# Editing a nanobody against Spirochaetota MutS

The starting design is a 118-residue nanobody (VHH) modelled against a sequence from the Spirochaetota DNA mismatch repair protein MutS, possibly a single domain.

Target: MRFSSSGRVRVDEPGVFRIEPGEELDLHHFSPRDAKNLVVDFIDDARAKGLARVRIVHGRGRSVLKSITLAALAAHPAVLSFHDDKANWGATIVHINIDK

Starting design: QVQLQESGGGLVQAGGSLRLSCAASGSISSLNGMGWYRQAPGKEREFVAAIVRSGATGYADSVKGRFTISRDNAKNTVYLQMNSLKPEDTAVYYCAVTTYSPSNVAYWGQGTQVTVSS

Backbone model:
């Protein structure tokens, strides 16, 4: 079985397909009421994996999802900084403290 | 690695219901979520539903209100309850171990055929 577009892993074995997990959170499939907890859990998981830089997709412009995301990032103790993703205006780049 | 075992597919009349199951085994303790995708003949594989570690659920617009994803943590199994099925739901349904992005699937199941007759 083959999959394209995500572009990561090609595997000859049926039913096995590997891609790197954990560097992007996409919020648009989830309820806004879950967004805060999703952001917090995502940052905690990324920190545990040693990922110093991650991306969160919340939608362009002023949106409820963006507002919730930025508030959660500002409150998260492991977040060093965050800024708009210049390549994707609907996303935020997050820098995480991964020091033990 | 992770192994995914799907069951519950089949033929059903429009308006009917099916319940898909997917049991996960192997190195699953660090995974963030599980979900379902589908691929109709001649179309690209599309996201259907996901449930993440916290219990949050997400759905494609085309199935919201008709499909429900749920999880039994003791069995490491996710379910897709599909109600009010339509012919356009006909597809191969794939269980997947997902990341927080639907474009980043870590492991795929073999797929199970769902056919909805008019």
């Amino acid at each position: 079985m083959r999959f394209s577009s995500s572009g990561r892993v090609r595997v000859d074995e049926p039913g096995v397909f590997r891609i790197e997990p954990g560097e992007e959170l996409d919020l648009h499939h989830f309820s806004p009421r879950d967004a805060k907890n999703l952001v917090v859990d995502f940052i905690d998981d990324a920190r545990a994996k040693g990922l110093a830089r991650v991306r969160i997709v919340h939608g362009r412009g002023r949106s409820v999802l963006k507002s919730i995301t930025l508030a959660a990032l500002a409150a998260h103790p492991a977040v060093l900084s965050f800024h708009d993703d210049k390549a994707n205006w609907g996303a935020t780049i997050v820098h995480i403290n991964i020091d033990k | 690695q992770v192994q995914l075992q799907e069951s519950g597919g089949g033929l059903v009349q429009a308006g009917g219901s099916l319940r898909l199951s997917c049991a996960a085994s192997g190195s699953i303790s660090s995974l963030n979520g599980m979900g379902w995708y589908r691929q109709a003949p001649g179309k690209e594989r599309e996201f259907v539903a996901a449930i993440v570690r916290s219990g949050a659920t997400g759905y494609a617009d085309s199935v919201k209100g008709r499909f429900t994803i749920s999880r039994d943590n003791a069995k490491n199994t996710v379910y897709l309850q599909m109600n009010s099925l339509k012919p356009e739901d006909t597809a191969v349904y794939y269980c997947a171990v997902t990341t927080y992005s639907p474009s980043n699937v870590a492991y795929w199941g073999q797929g199970t055929q769902v056919t909805v007759s008019s």

Numbering runs sequentially along each chain and follows no antibody scheme. Structures and changes in binding are all computed, and none has been checked by measurement.

In CDR3, Y100 lies against target L25 and F42, pairs backbones with strand residue D26 and hydrogen-bonds to helix residue D45, while S101 hydrogen-bonds to target E24. In CDR2, V52 and A56 meet target loop residue F30, R53 forms a salt bridge with target D45, and Y59 pairs backbones with target H29. Framework F47 also rests on that histidine.

Each trial edits the baseline, the best design so far.

## 1. V52M

Binder V52 rests against target F30. As far as predicted binding goes, V52M is strongly beneficial. The binder shifts, and M52 reaches target L38 as well as F30. The longer, flexible side chain probably bridges these hydrophobic residues where valine falls short. V52M enters the baseline.

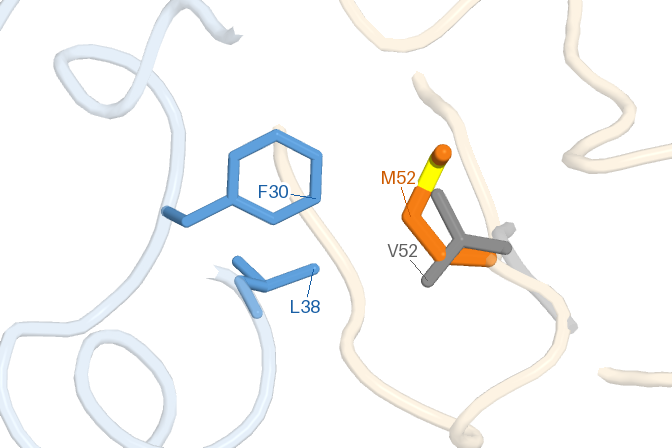
V52M beside target F30 and L38, with the old side chain gray, the new one orange and target residues blue. Dashes in these pictures mark polar contacts in a single prediction; the text counts only contacts that most of the models share.

## 2. Y100G and S101H

Binder Y100 contacts target L25, F42 and D45 and pairs with the D26 backbone, while S101 bonds to target E24. In this model, the edits leave the binder far worse at binding. The binder moves, both positions only graze the target, and P102 leaves target D26. Losing the aromatic ring is the likely main cost, though it is not isolated.

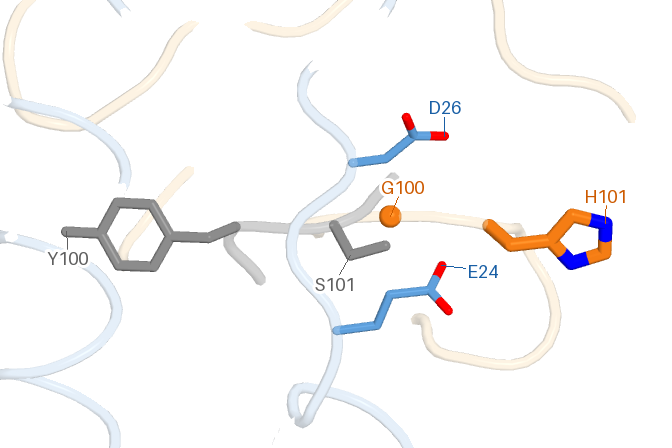
Y100G and S101H near target E24 and D26, with the old binder laid onto the new pose.

## 3. N32R and M52L

Binder N32, in CDR1, skims target D45 and K49, and M52 spans target F30 and L38. With N32R and M52L, the binder is predicted to hold the target less firmly. R32 gains a salt bridge to D45, but L52 keeps only F30. Leucine's shorter reach may cost more than the charge pair returns.

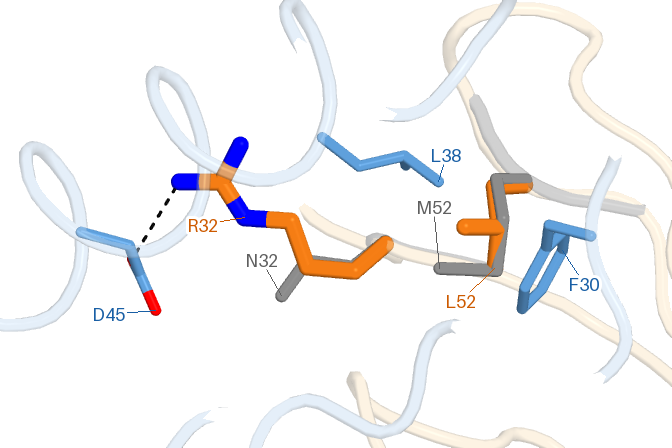
M52L and N32R with target F30, L38 and D45, the old binder laid onto the new pose.

## 4. Y59H and S101H

Binder Y59 pairs backbones with target H29, and S101 bonds to target E24. The variant underperforms the baseline in the prediction. H101 keeps the E24 bond and adds contact with target D26, but H59 loses the backbone pairing. That loss is a plausible cause, and a reminder that side-chain edits can disturb main-chain bonds.

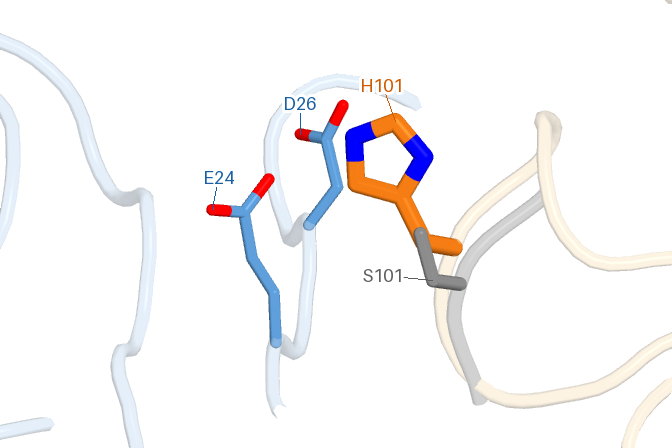
S101H beside target E24 and D26, with the old binder laid onto the new pose.

## 5. A56M, G58N and T99S

Binder A56 nestles against target F30, D34 and L38, G58 lightly brushes target H29 and F30, and T99 has no consistent partner. The computed effect is strongly unfavorable. The variant cannot be placed reliably, so its contacts are unknown. Larger side chains at 56 and 58 may crowd the target, but no single edit can be blamed.

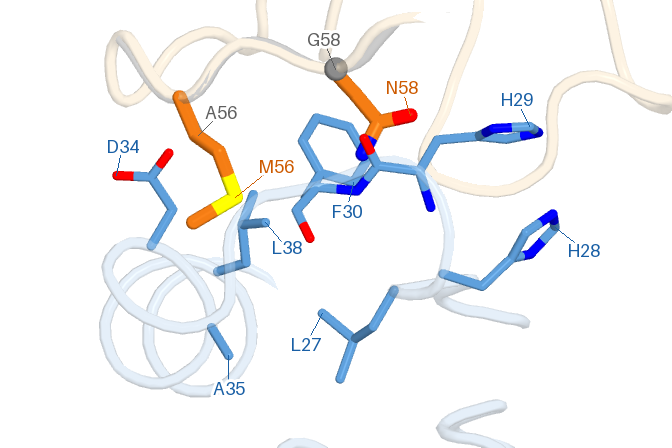
A56M and G58N near target H29, F30, D34 and L38, with the variant laid onto the earlier pose.

## 6. G58Q

Binder G58 sits at the edge of target H29 and F30. With G58Q, predicted affinity is much lower than the baseline's. Again no dependable binding arrangement emerges, this time from one edit. There may be little room for a side chain here, or CDR2 may need glycine's backbone freedom.

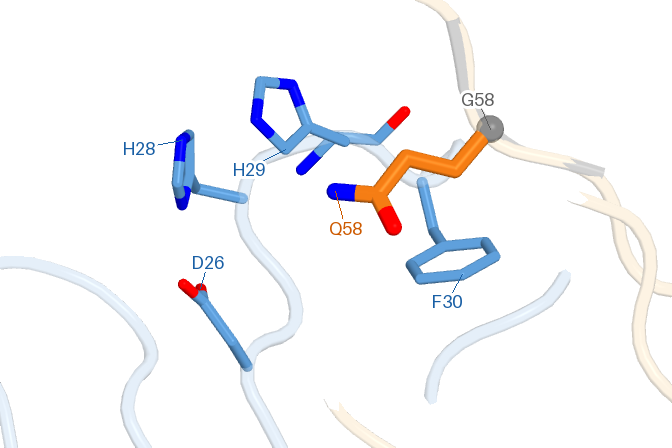
G58Q near target D26, H28, H29 and F30, with the variant laid onto the earlier pose.

## 7. Y100W and N104D

Binder Y100 lies against target L25, F42 and D45, and N104 against target P21. For predicted binding, the pair is beneficial. W100 keeps those contacts and the backbone pairing with target D26, adds D41 and hydrogen-bonds to D45. D104 retains P21 and bonds to the target's G22 backbone. The broader ring probably fills the space between strand and helix better, though either edit could supply the gain. Both join the baseline.

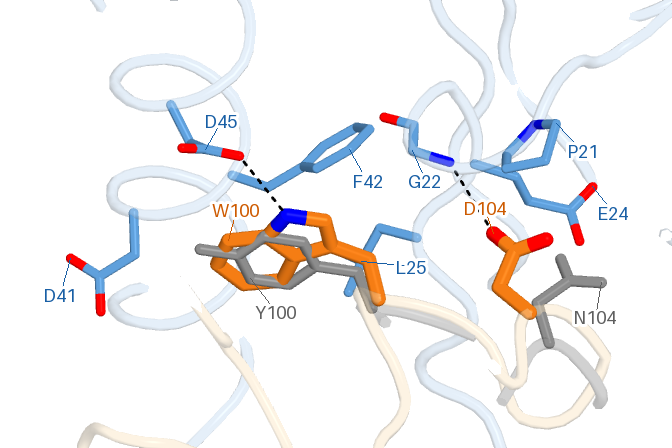
Y100W and N104D among target P21, G22, L25, D41, F42 and D45.

## 8. N32Y, T57I and Y59E

Binder N32 grazes target D45 and K49, T57 skims the target around F30, and Y59 bonds to H29. The edits appear to leave the modelled binder worse at binding. Y32 gains a hydrogen bond to D45, and I57 stays peripheral. E59 keeps the backbone pairing but loses a further bond to H29. A looser grip there may outweigh the added D45 contact.

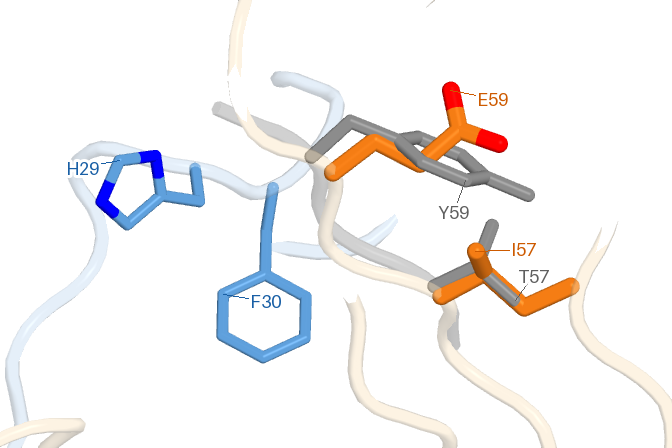
T57I and Y59E beside target H29 and F30.

## 9. S103T

Binder S103 makes only glancing contact with target E24. With S103T, the binder is expected to hold the target about as firmly. T103 is equally marginal, and S101 fits less closely against E24. The extra methyl group seems to find nothing useful, and the baseline keeps serine.

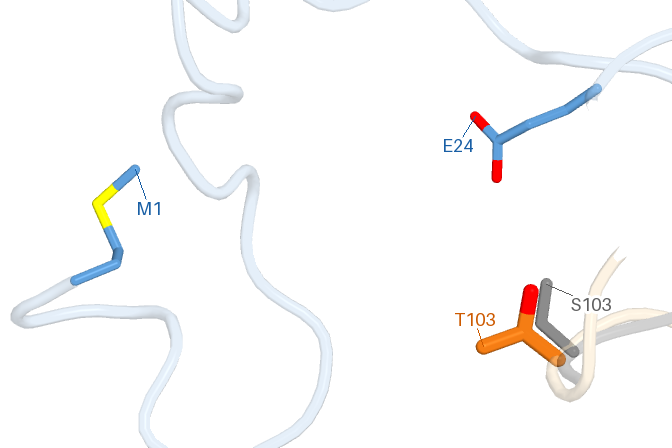
S103T near target M1 and E24.

## 10. G58H and D104S

Binder G58 borders target H29 and F30, while D104 contacts target P21 and G22. The variant is predicted to fall far below the baseline. The binder repositions, with H58 now against target L38 and bonded to D41. F47 and Y59 lose target H29, and S104 has no lasting contact. Accommodating histidine probably pulls the binder off its earlier footing, although D104S may contribute.

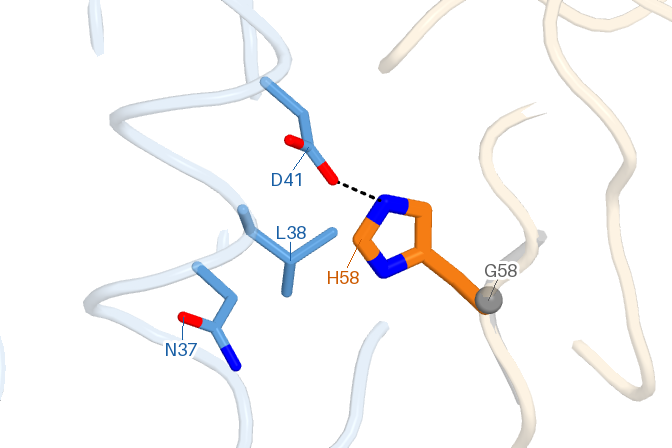
G58H with target N37, L38 and D41, the old binder laid onto the new pose.

## 11. G58S, Y59K and P102R

Binder G58 and Y59 adjoin target H29, with Y59 bonded to it, and P102 rests on target D26. The computed effect is unfavorable. S58 presses against target H29 and F30, and R102 bonds to H29. However, K59 and F47 lose H29, and S101 loses target E24. The new contacts apparently fail to replace those displaced.

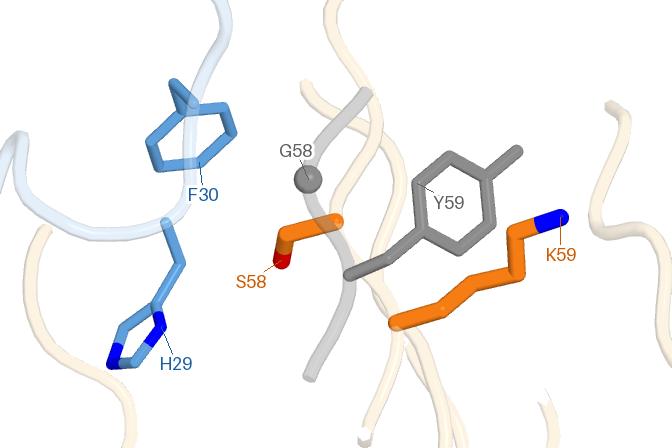
G58S and Y59K beside target H29 and F30.

## 12. W100D

Binder W100 contacts target L25, D41, F42 and D45 and pairs with the D26 backbone. With W100D, modelled affinity drops far below the baseline's. No trustworthy placement results. Aspartate removes the large hydrophobic surface and would put a negative charge beside D41 and D45, both likely penalties.

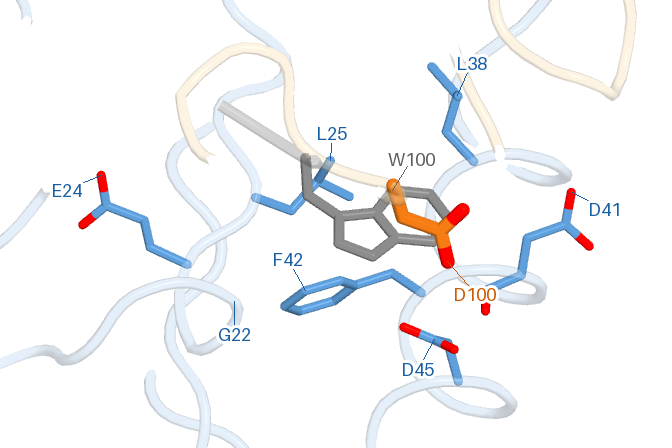
W100D among target E24, L25, L38, D41, F42 and D45.

## 13. A56G and T57N

Binder A56 fits against target F30, D34 and L38, while T57 only skims the target. As far as predicted binding goes, the pair is detrimental. G56 loses L38 and hardly meets the others, N57 stays marginal, and S54 gains a bond to target D41. Alanine's methyl group probably fills a small hydrophobic gap that glycine leaves open.

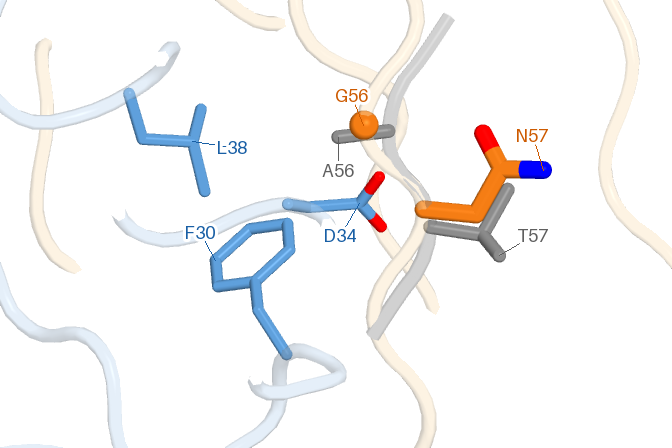
A56G and T57N near target F30, D34 and L38.

## 14. S54N, S101N and A106L

Binder S54 grazes target L38 and D41, S101 bonds to target E24, and A106 has no regular partner. In this model, the edits leave the binder better at binding. N54 hydrogen-bonds to D41, N101 keeps the E24 bond while contacting target D26, and L106 reaches target P21.

As the binder resettles, R53 forms a salt bridge with target D45 and W100 gains L38. P102 leaves D26, D104 loses its G22 bond, and Y59 gives up a bond to H29. Amides suit the acidic partners and leucine suits proline's ring, but the credit cannot be divided. All three edits enter the baseline.

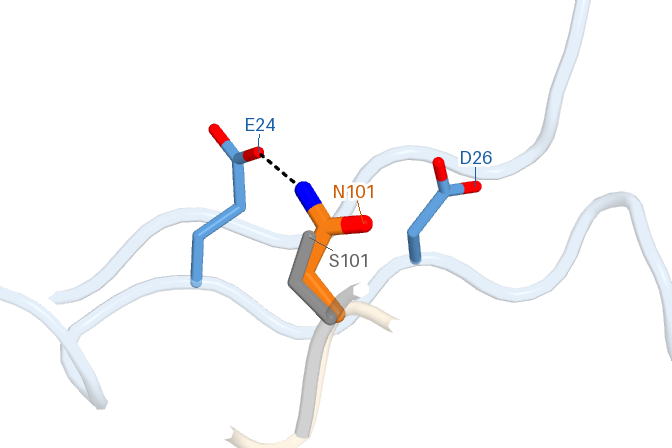
S101N beside target E24 and D26.

## 15. W100D

Binder W100 now touches target L38 alongside L25, D26, D41, F42 and D45. With W100D, the binder is predicted to hold the target far less firmly. As in trial 12, it cannot be positioned with confidence. The newly added contacts apparently cannot compensate for exchanging the ring for a negative charge.

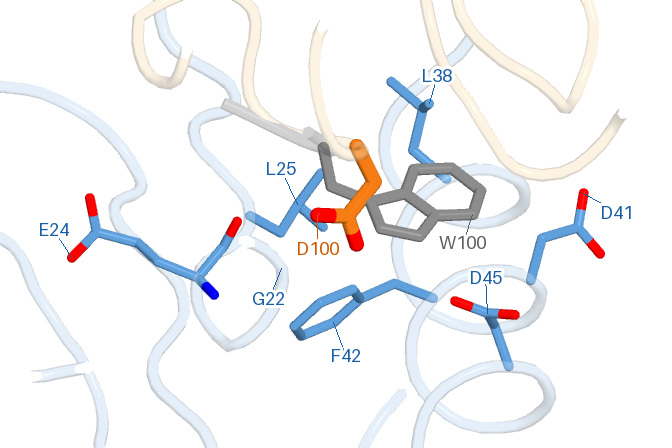
W100D near target L25, L38, D41, F42 and D45, with the variant laid onto the earlier pose.

## 16. N32P and M34V

Binder N32 brushes target D45 and K49, and binder M34 has no stable contact. In the prediction, the variant performs like the baseline. P32 only skims K49, and V34 stays off the interface. These CDR1 positions seem to contribute little, and neither edit is kept.

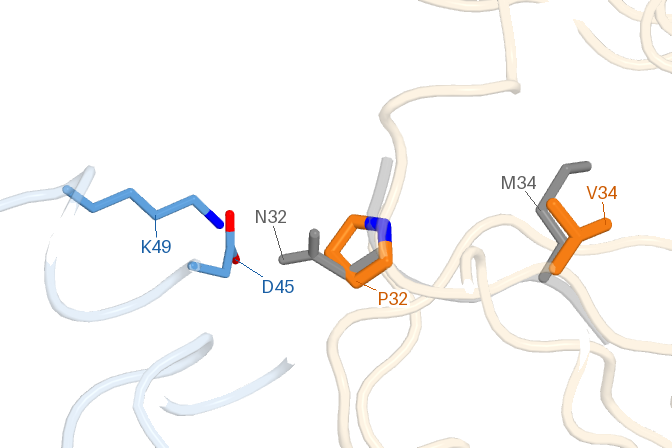
N32P and M34V, with target D45 and K49.

## 17. M34V

Binder M34, with no consistent target contact, is now edited alone. The model shows essentially no effect on binding. V34 also makes no contact, which suggests that the previous result did not hide opposing effects. The baseline is unchanged.

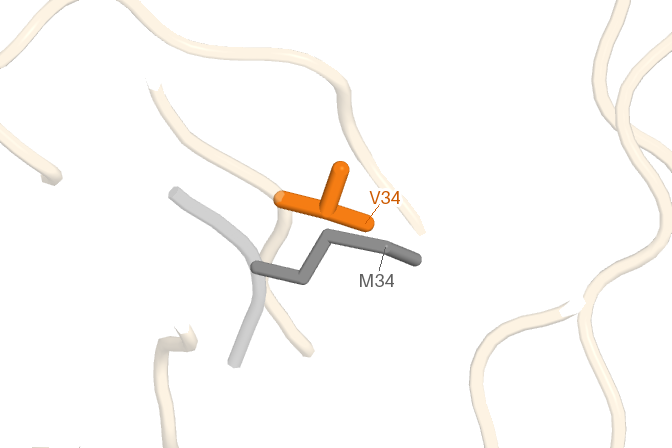
M34V, with no target residue close enough to draw.

## 18. A56G and N101L

Binder A56 contacts target F30, D34 and L38, while N101 bonds to target E24 and touches D26. The variant's predicted affinity is much lower. G56 again loses its close fit, L101 keeps D26 but loses the E24 bond, and W100 loses L38 as N54 gains it. The drop exceeds trial 13's, hinting that leucine suits this acidic strand poorly, though the baselines differ.

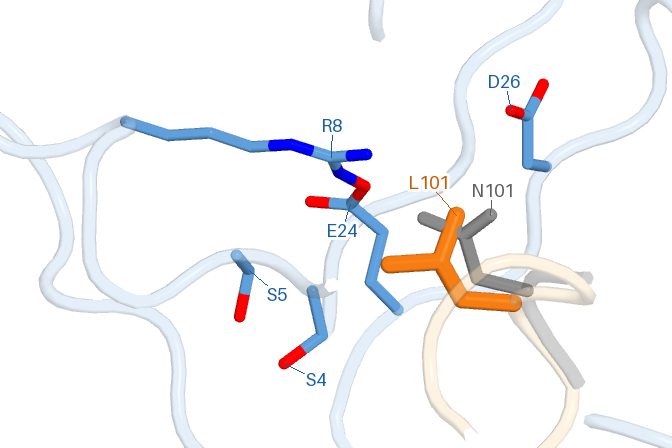
N101L with target S4, S5, R8, E24 and D26.

## The resulting design

The best design comes from trial 14 and carries V52M, S54N, Y100W, S101N, N104D and A106L. It is predicted to bind far better than the starting design, with a confidently modelled interface.

Final design: QVQLQESGGGLVQAGGSLRLSCAASGSISSLNGMGWYRQAPGKEREFVAAIMRNGATGYADSVKGRFTISRDNAKNTVYLQMNSLKPEDTAVYYCAVTTWNPSDVLYWGQGTQVTVSS

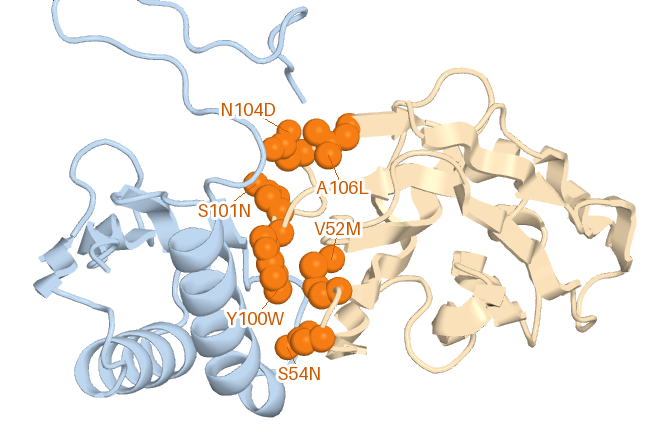
The final complex, with the target pale blue, the binder pale orange and side chains changed from the start as orange spheres.

## What this target wants

The predictions favor a large aromatic residue at binder position 100, lying among target L25, L38 and F42, with hydrogen bonds to D45 and the D26 backbone. At 52 they favor methionine, long enough to span target F30 and L38. Nearby, they favor alanine at 56, glycine at 58 and retaining F47 and Y59 by target H29.

Around this core, the preferred design meets acidic residues with polar or positive partners: binder R53 for target D45, N54 for D41 and N101 for E24. Binder V105 and L106 add hydrophobic contact with target F3 and P21. Support for individual residues here is weaker, since none was edited alone.

The predictions argue against aspartate at 100 and a sizeable side chain at 58. On the evidence of combined edits, they also disfavor glycine at 56 or 100, leucine at 101, and trading established H29 contacts for new ones.